# Shaping a minibinder for an AraC effector-binding domain

The target, an AraC effector-binding domain-containing protein from Chloroflexota: MKITEPKIEQRAAQPYMGIRTQVTMEEFGQGVIPQLLGEVMGWLSSQGTGPTGAPFIRYHVINMPSLLDIELGWPVASPLTGTDRIHAHTLPAGRYASLIFTGIENGIQGNGALLDWGHTRGLKWDQWETEHGDAFGARVETEITNPADEPDPSKWETEVAIRLADE

The starting binder, 84 residues long: MPTPEEKLERVMEEAERLGEALEEAVEEGDEERARRVLRRFERLHKRVANDEELMEAARKKFGPNALWVIFSAGLSALRRRWLR

In silico complex, binder last:
């Protein structure tokens, strides 16, 4: 099964260290994500520590024809001081709708399935419009599979999770 | 004779080309072509992982998660399409 059944779960707040940046869709396609995630991981290693889980991209504001306000992060047990580029942040506690898709070729369908499932059920995302695009309290894609452990990208698992509005 | 650093640059370029080819195949709904591109991606990954001089150059440039950096960079073209 390439896409799991969506679910809703209560999540605790999750501290992470990350780099936040604004990019066009063209720049997004040019490899900024792995460069920045690599930078954060290298820094964590230099501090004698490591992440508590898989890396992720957090979408703060989506404006497809203009800029994406994104953050590349690694979860940590406790926030660290960081640098001028690498900052402590937190994924907010709350209810999240999520699914896992398998295979990098299935990400369009996986993201679409989560959004459609939420719409069909009448769920409200923690999302609001701004002059810069659609803002989200937490919309996250997590890279569950480490490519070093699995050379076949059709087997890589990715979680998509979107925080629901309170109540 | 290419240096390990020159080989690494060629690997990065190949990963990017495969990612673009995968994006195109997926957008066109061409499942057979997507599978062929995914097999090429897998073969590239194995070739890099089994070349110790190349892996040393990659770790020097990208740190201990070098395979992750290389192959996530190759995905970037397709990944931008994951947003609707």
């Amino acid at each position: 099964m390439k896409i799991t059944e969506p679910k809703i779960e209560q999540r605790a707040a999750q501290p992470y260290m990350g780099i936040r940046t604004q990019v066009t869709m063209e720049e997004f396609g040019q490899g900024v994500i792995p460069q920045l995630l690599g930078e954060v991981m290298g820094w964590l290693s230099s501090q004698g520590t490591g992440p508590t889980g898989a890396p992720f991209i957090r979408y703060h504001v989506i404006n497809m024809p203009s800029l994406l306000d994104i953050e590349l992060g690694w979860p940590v047990a406790s926030p660290l001081t960081g640098t001028d580029r690498i900052h402590a942040h937190t994924l907010p506690a709350g209810r999240y709708a999520s699914l896992i898709f398998t295979g990098i070729e299935n990400g369009i369908q996986g993201n679409g399935a989560l959004l459609d499932w939420g719409h069909t059920r009448g769920l409200k995302w923690d999302q609001w419009e701004t002059e810069h695009g659609d803002a989200f309290g937490a919309r996250v894609e997590t890279e569950i599979t480490n490519p070093a452990d699995e050379p076949d990208p059709s087997k890589w698992e990715t979680e998509v999770a979107i925080r629901l509005a309170d109540e | 004779m290419p240096t390990p650093e020159e080989k690494l640059e060629r690997v990065m370029e190949e990963a990017e080309r495969l990612g673009e080819a995968l994006e195109e195949a997926v957008e066109e709904g061409d499942e057979e072509r997507a599978r062929r591109v995914l097999r090429r991606f897998e073969r590239l990954h194995k070739r890099v992982a089994n070349d110790e001089e190349l892996m040393e150059a990659a770790r020097k440039k990208f740190g201990p998660n070098a395979l992750w950096v290389i192959f996530s960079a190759g995905l970037s073209a397709l990944r931008r399409r994951w947003l609707r």

The site spans helices bearing target F28, P34 and I108, strands bearing Y59, E141 and E143, a loop with I104 and E105, and a proline-rich stretch from P147 to P153. The binder meets it mainly through helices 2 and 4.

All structures and outcomes here are computed predictions, and none comes from an assay. Each variant is built on and compared with the working design, the best binder so far.

## Helix 4 and its neighbors

Problem: If you try H45L+L83R, what do you expect for binding?

Solution: A large predicted decline. Binder H45 hydrogen-bonds to the backbone of target P147, and binder L83 nestles against target Y59, M64 and L68. Neither replacement keeps a steady contact, and the binder shifts. Arginine seems ill suited to that hydrophobic patch, though either substitution could be responsible.

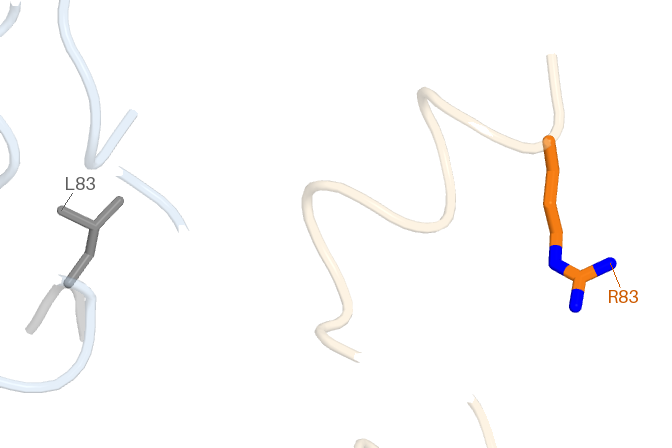
L83R, with the old binder laid onto the new pose, shows the old side chain in gray and the new in orange; target residues, blue in these close-ups, are too distant to appear. These views use one predicted model apiece and draw its polar contacts as dashes; some don't hold up in repeat predictions, and the text doesn't count them.

Problem: Is R79Q predicted to improve on the working design?

Solution: No, it is a step backward. Binder R79 forms salt bridges with target E141 and E143. Glutamine stays against target F28 and hydrogen-bonds to E143, but it is neutral, so the lost charge pairing probably explains the decline.

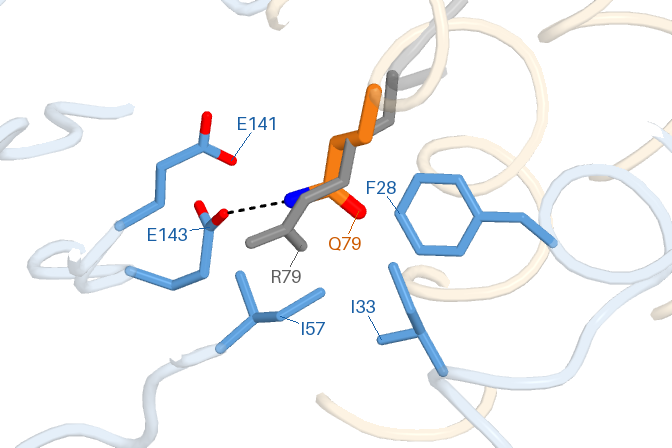
R79Q is shown with target F28, I33, E141 and E143.

Problem: Weaker or stronger: the binder with V26Y+L83Y?

Solution: Much weaker, by prediction. Binder Y26 touches target E105 as valine did, while binder Y83 adds hydrogen bonds to target Y59 and E141. Helix 2, however, loses contacts with target E105, P151 and D152. The larger rings may disturb the fit, but their effects cannot be separated.

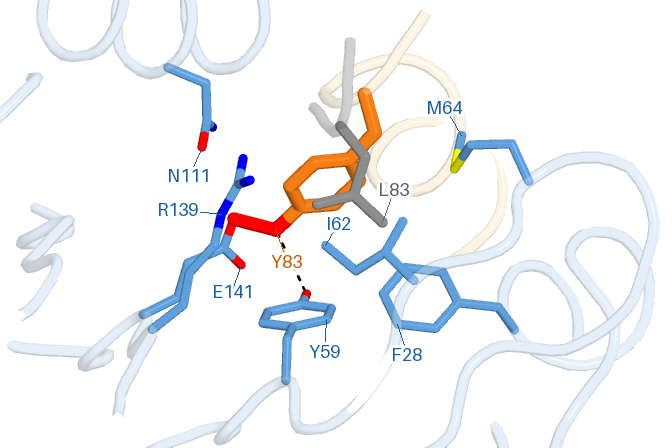
L83Y is shown with target Y59, M64 and E141.

## The proline-rich stretch

Problem: Suppose F41L+E42W is swapped in. Is that an upgrade?

Solution: No, a large predicted downgrade. Binder F41 rests on target P153, and binder E42 lies against target P151 and the like-charged D152. The variant has no reliably modelled placement, so contacts cannot show whether the lost ring or the added bulk matters more.

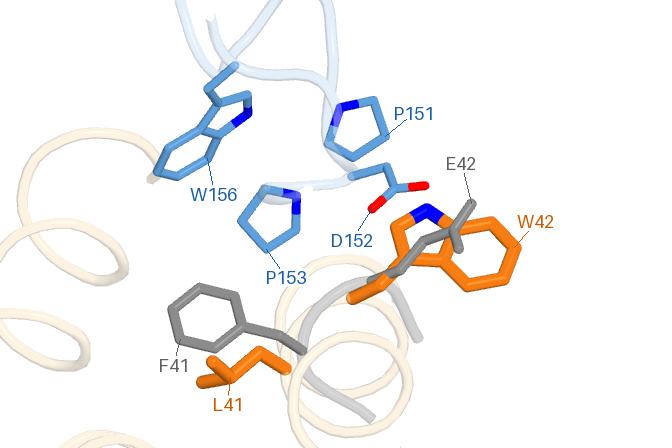
F41L+E42W is shown with target P151, D152, P153 and W156.

Problem: Does L38K bring about stronger predicted binding?

Solution: No, it roughly matches the working design. Lysine gives up leucine's contact with target I104, keeps P153 and forms a salt bridge with E105. The charge pair may simply offset the lost hydrophobic contact.

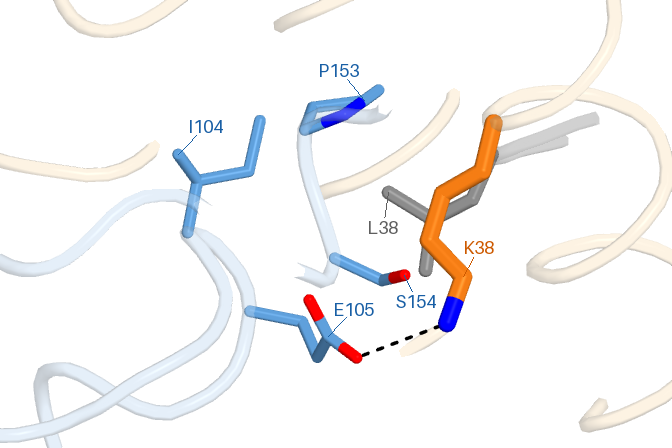
L38K is shown with target I104, E105, P153 and S154.

Problem: Does E42A+W68A tend to improve or spoil modelled binding?

Solution: It seems to do neither. Binder W68 spreads across target P34, L37, P55, E143 and P147, whereas alanine reaches only P147. E42A removes a negative charge beside target D152. That relief might balance the lost packing, or neither side chain may contribute much here.

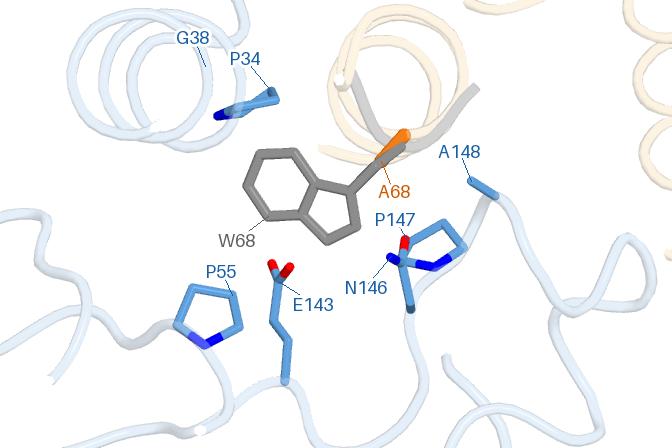
W68A is shown with target P34, P55, E143 and P147.

## The two ends of helix 4

Problem: What outcome do you anticipate from W82Y?

Solution: A predicted improvement, and it becomes the working design. Like tryptophan, tyrosine lies against target F101, G107, I108 and E141. It also reaches N111 and hydrogen-bonds to the backbone of I104. A smaller side chain with a hydroxyl may suit this partly polar pocket.

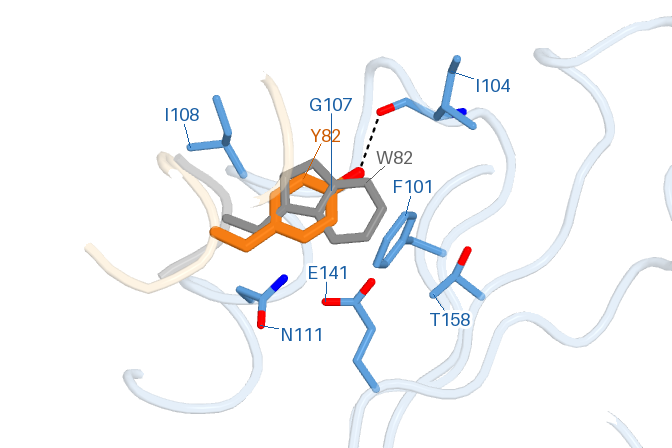
W82Y is shown with target F101, I104, G107, I108 and N111.

Problem: Is the L67M variant predicted to be an improvement?

Solution: Yes, and it is carried forward. Methionine touches the same target residues as leucine, P147 and A148. Nearby, binder W68 gains a hydrogen bond to the backbone of target E143, and binder F71 meets target P147. An unbranched side chain may let these neighbors settle more closely.

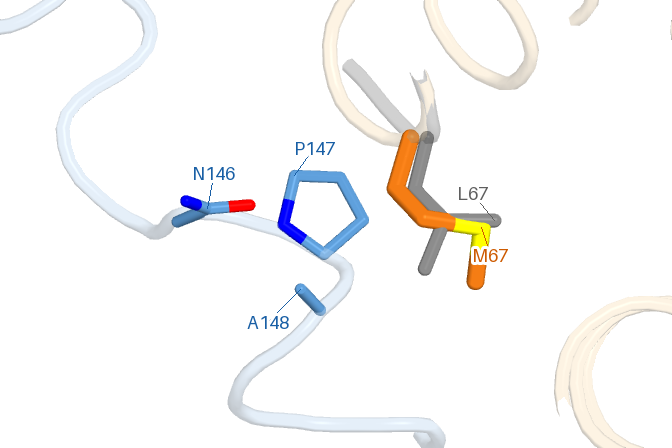
L67M is shown with target N146, P147 and A148.

Problem: Weaker or stronger: the binder with M67L+L83W?

Solution: Predicted to be far weaker. Returning to leucine undoes the previous gain and drops the contact with target P147. Binder W83 keeps leucine's partners and adds target M25, F28 and I62. The size of the decline suggests that the tryptophan also hurts, although its contacts do not reveal why.

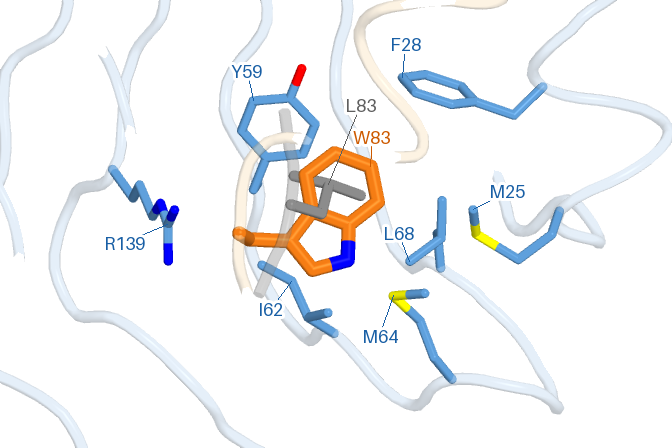
L83W is shown with target M25, F28, Y59, I62, M64 and L68.

## Around target W156, W74 and P34

Problem: Would swapping in H45V+N65G be an upgrade for binding?

Solution: Yes, a predicted upgrade, and both substitutions join the working design. Valine gives up histidine's hydrogen bond to target P147 and sits against P151 and W156, a good nonpolar match. Glycine largely withdraws from target M41 and W74, which asparagine touched, and may ease the binder's loop into helix 4. Neither can be credited alone.

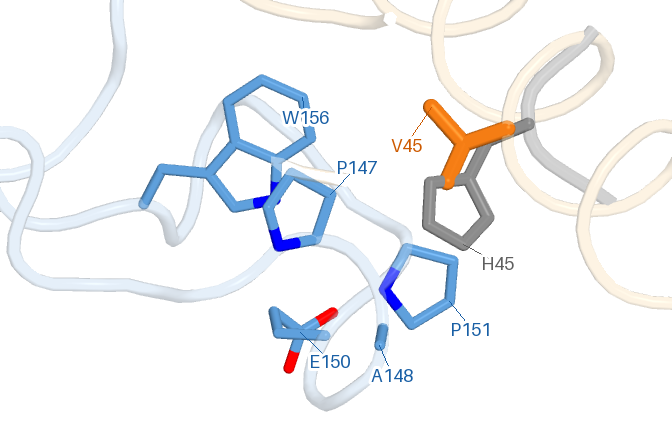
H45V is shown with target P147, P151 and W156.

Problem: Does V45L+W68Y strengthen binding in the model?

Solution: No, predicted binding weakens. Binder L45 keeps target P151 but loses W156. Binder Y68 retains most of tryptophan's contacts, yet loses target A54 and the hydrogen bond to the T145 backbone. Either loss could matter, even though both substitutions look conservative.

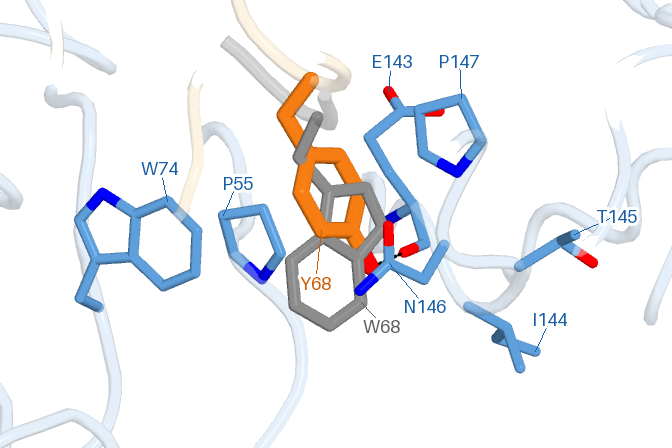
W68Y is shown with target P55, W74, E143, T145 and P147.

Problem: Is W68A+L83W expected to improve or spoil binding?

Solution: It is expected to spoil it badly, and no dependable bound structure emerges. Alanine removes a ring that now lies against target P55, W74 and P147, while tryptophan enlarges the side chain facing target Y59. W68A was tolerated earlier, so suspicion leans toward L83W, but that was with another partner substitution and an earlier design.

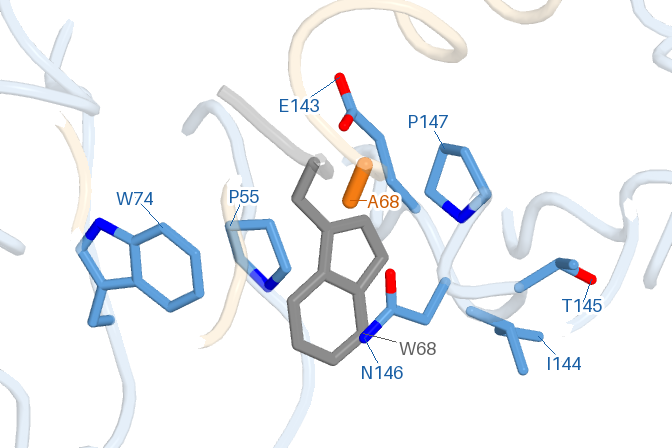
W68A, with the variant laid onto the earlier design's pose, is shown with target P55, W74, E143 and P147.

Problem: If you try M12E+R80P, what happens to predicted binding?

Solution: It declines. Binder M12 touches target P34, but glutamate finds no steady partner. Binder R80 lies along target M25, F28 and G29, whereas proline meets Y59 in a shifted pose. Proline lacks a backbone NH and may distort helix 4, though M12E could contribute too.

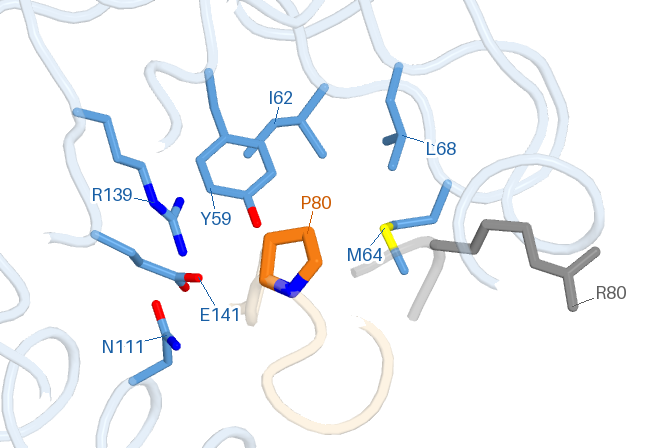
R80P, with the old binder laid onto the new pose, is shown with target Y59, I62, M64 and L68.

## The target's flanking helices and loops

Problem: Is Y82S predicted to improve on the working design?

Solution: No, the two are roughly equal. Serine loses the ring's packing against target F101 and E141 but keeps G107 and hydrogen-bonds to the I108 backbone. The ring thus appears dispensable. Tyrosine and serine both offer a hydroxyl and less bulk than tryptophan, which may be what this pocket prefers.

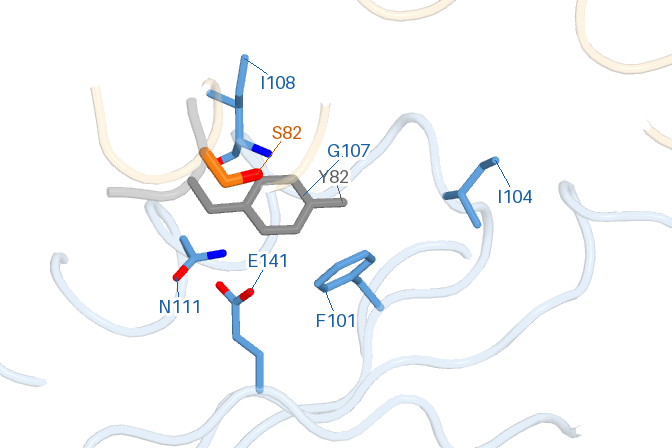
Y82S is shown with target F101, I104, G107 and I108.

Problem: Weaker or stronger: the binder with R80Q?

Solution: Neither, by prediction. Glutamine keeps arginine's contacts with target M25, F28 and G29 and adds a hydrogen bond to the M25 backbone. Unlike binder R79, R80 has no salt bridge to lose, which probably explains the tolerance.

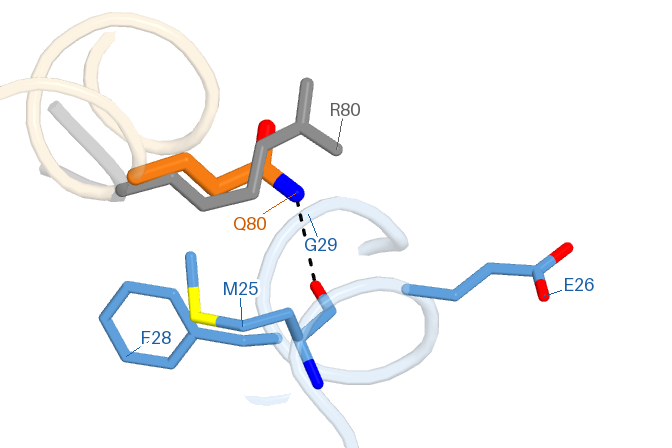
R80Q is shown with target M25, F28 and G29.

Problem: Suppose M67E+R81L is swapped in. Is that an upgrade?

Solution: No, the prediction is more of a wash. Glutamate, unbranched near the backbone like methionine, still touches target P147 and A148. Leucine only grazes target I108, where arginine rested. Unless the effects cancel, neither position demands its current side chain.

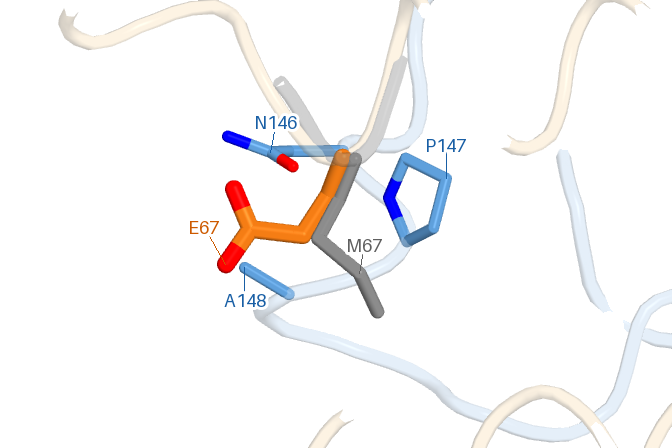
M67E is shown with target N146, P147 and A148.

Problem: Does F62M bring about stronger predicted binding?

Solution: No, it stays about level. Binder F62, in helix 3, leans on target G38, while methionine just brushes G38, M41 and G42. This contact appears to contribute little.

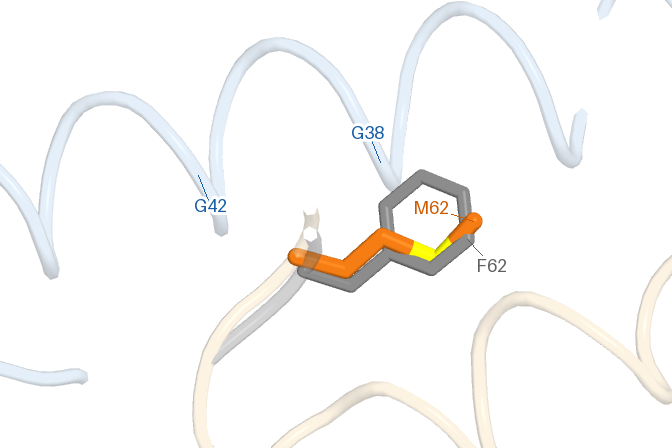
F62M is shown with target G38 and G42.

Problem: Does V26E+L78F tend to improve or spoil modelled binding?

Solution: It tends to spoil it. Binder V26 rests against target E105, which glutamate hardly reaches, possibly because like charges repel. Binder F78 keeps leucine's contact with target I104 and extends to E105. Repulsion, crowding or both could explain the decline.

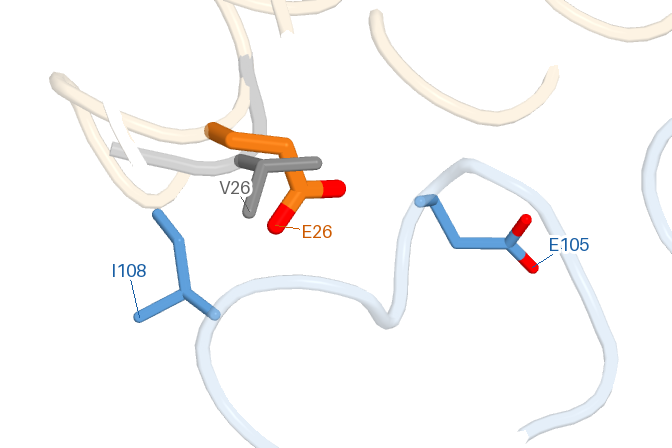
V26E is shown with target E105 and I108.

## The resulting interface

The best design carries H45V+N65G+L67M+W82Y. It has a confidently modelled interface and is predicted to bind far better than the starting binder.

Its sequence: MPTPEEKLERVMEEAERLGEALEEAVEEGDEERARRVLRRFERLVKRVANDEELMEAARKKFGPGAMWVIFSAGLSALRRRYLR

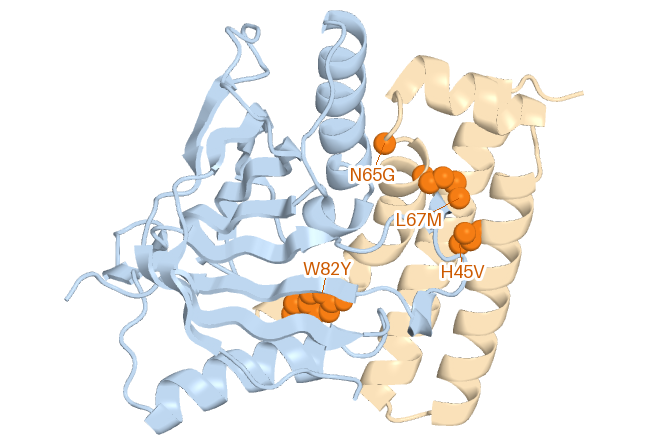
The final complex shows the target in pale blue, the binder in pale orange and the side chains that differ from the start as orange spheres.

## What this target wants

The predictions favor an interface carried by binder helix 4. Position 79 needs a positive side chain, here arginine, to pair with target E141 and E143. Position 82 favors tyrosine over tryptophan beside target G107 and I108, with serine doing about as well. Leucine appears to suit position 83, against target Y59, M64 and L68: every variant with arginine or an aromatic ring there fares far worse, though each has a second substitution.

Along the target's proline-rich stretch, the predictions favor methionine over leucine at binder position 67, and valine at 45 together with glycine at 65. Binder F41 and W68 are reasonable to keep, although neither is tested alone. Binder positions 38, 62 and 80 tolerate lysine, methionine and glutamine, respectively.

The predictions argue against neutralizing binder R79. More tentatively, they discourage enlarging L83, putting proline within helix 4, and placing an acidic side chain at binder position 26, beside target E105.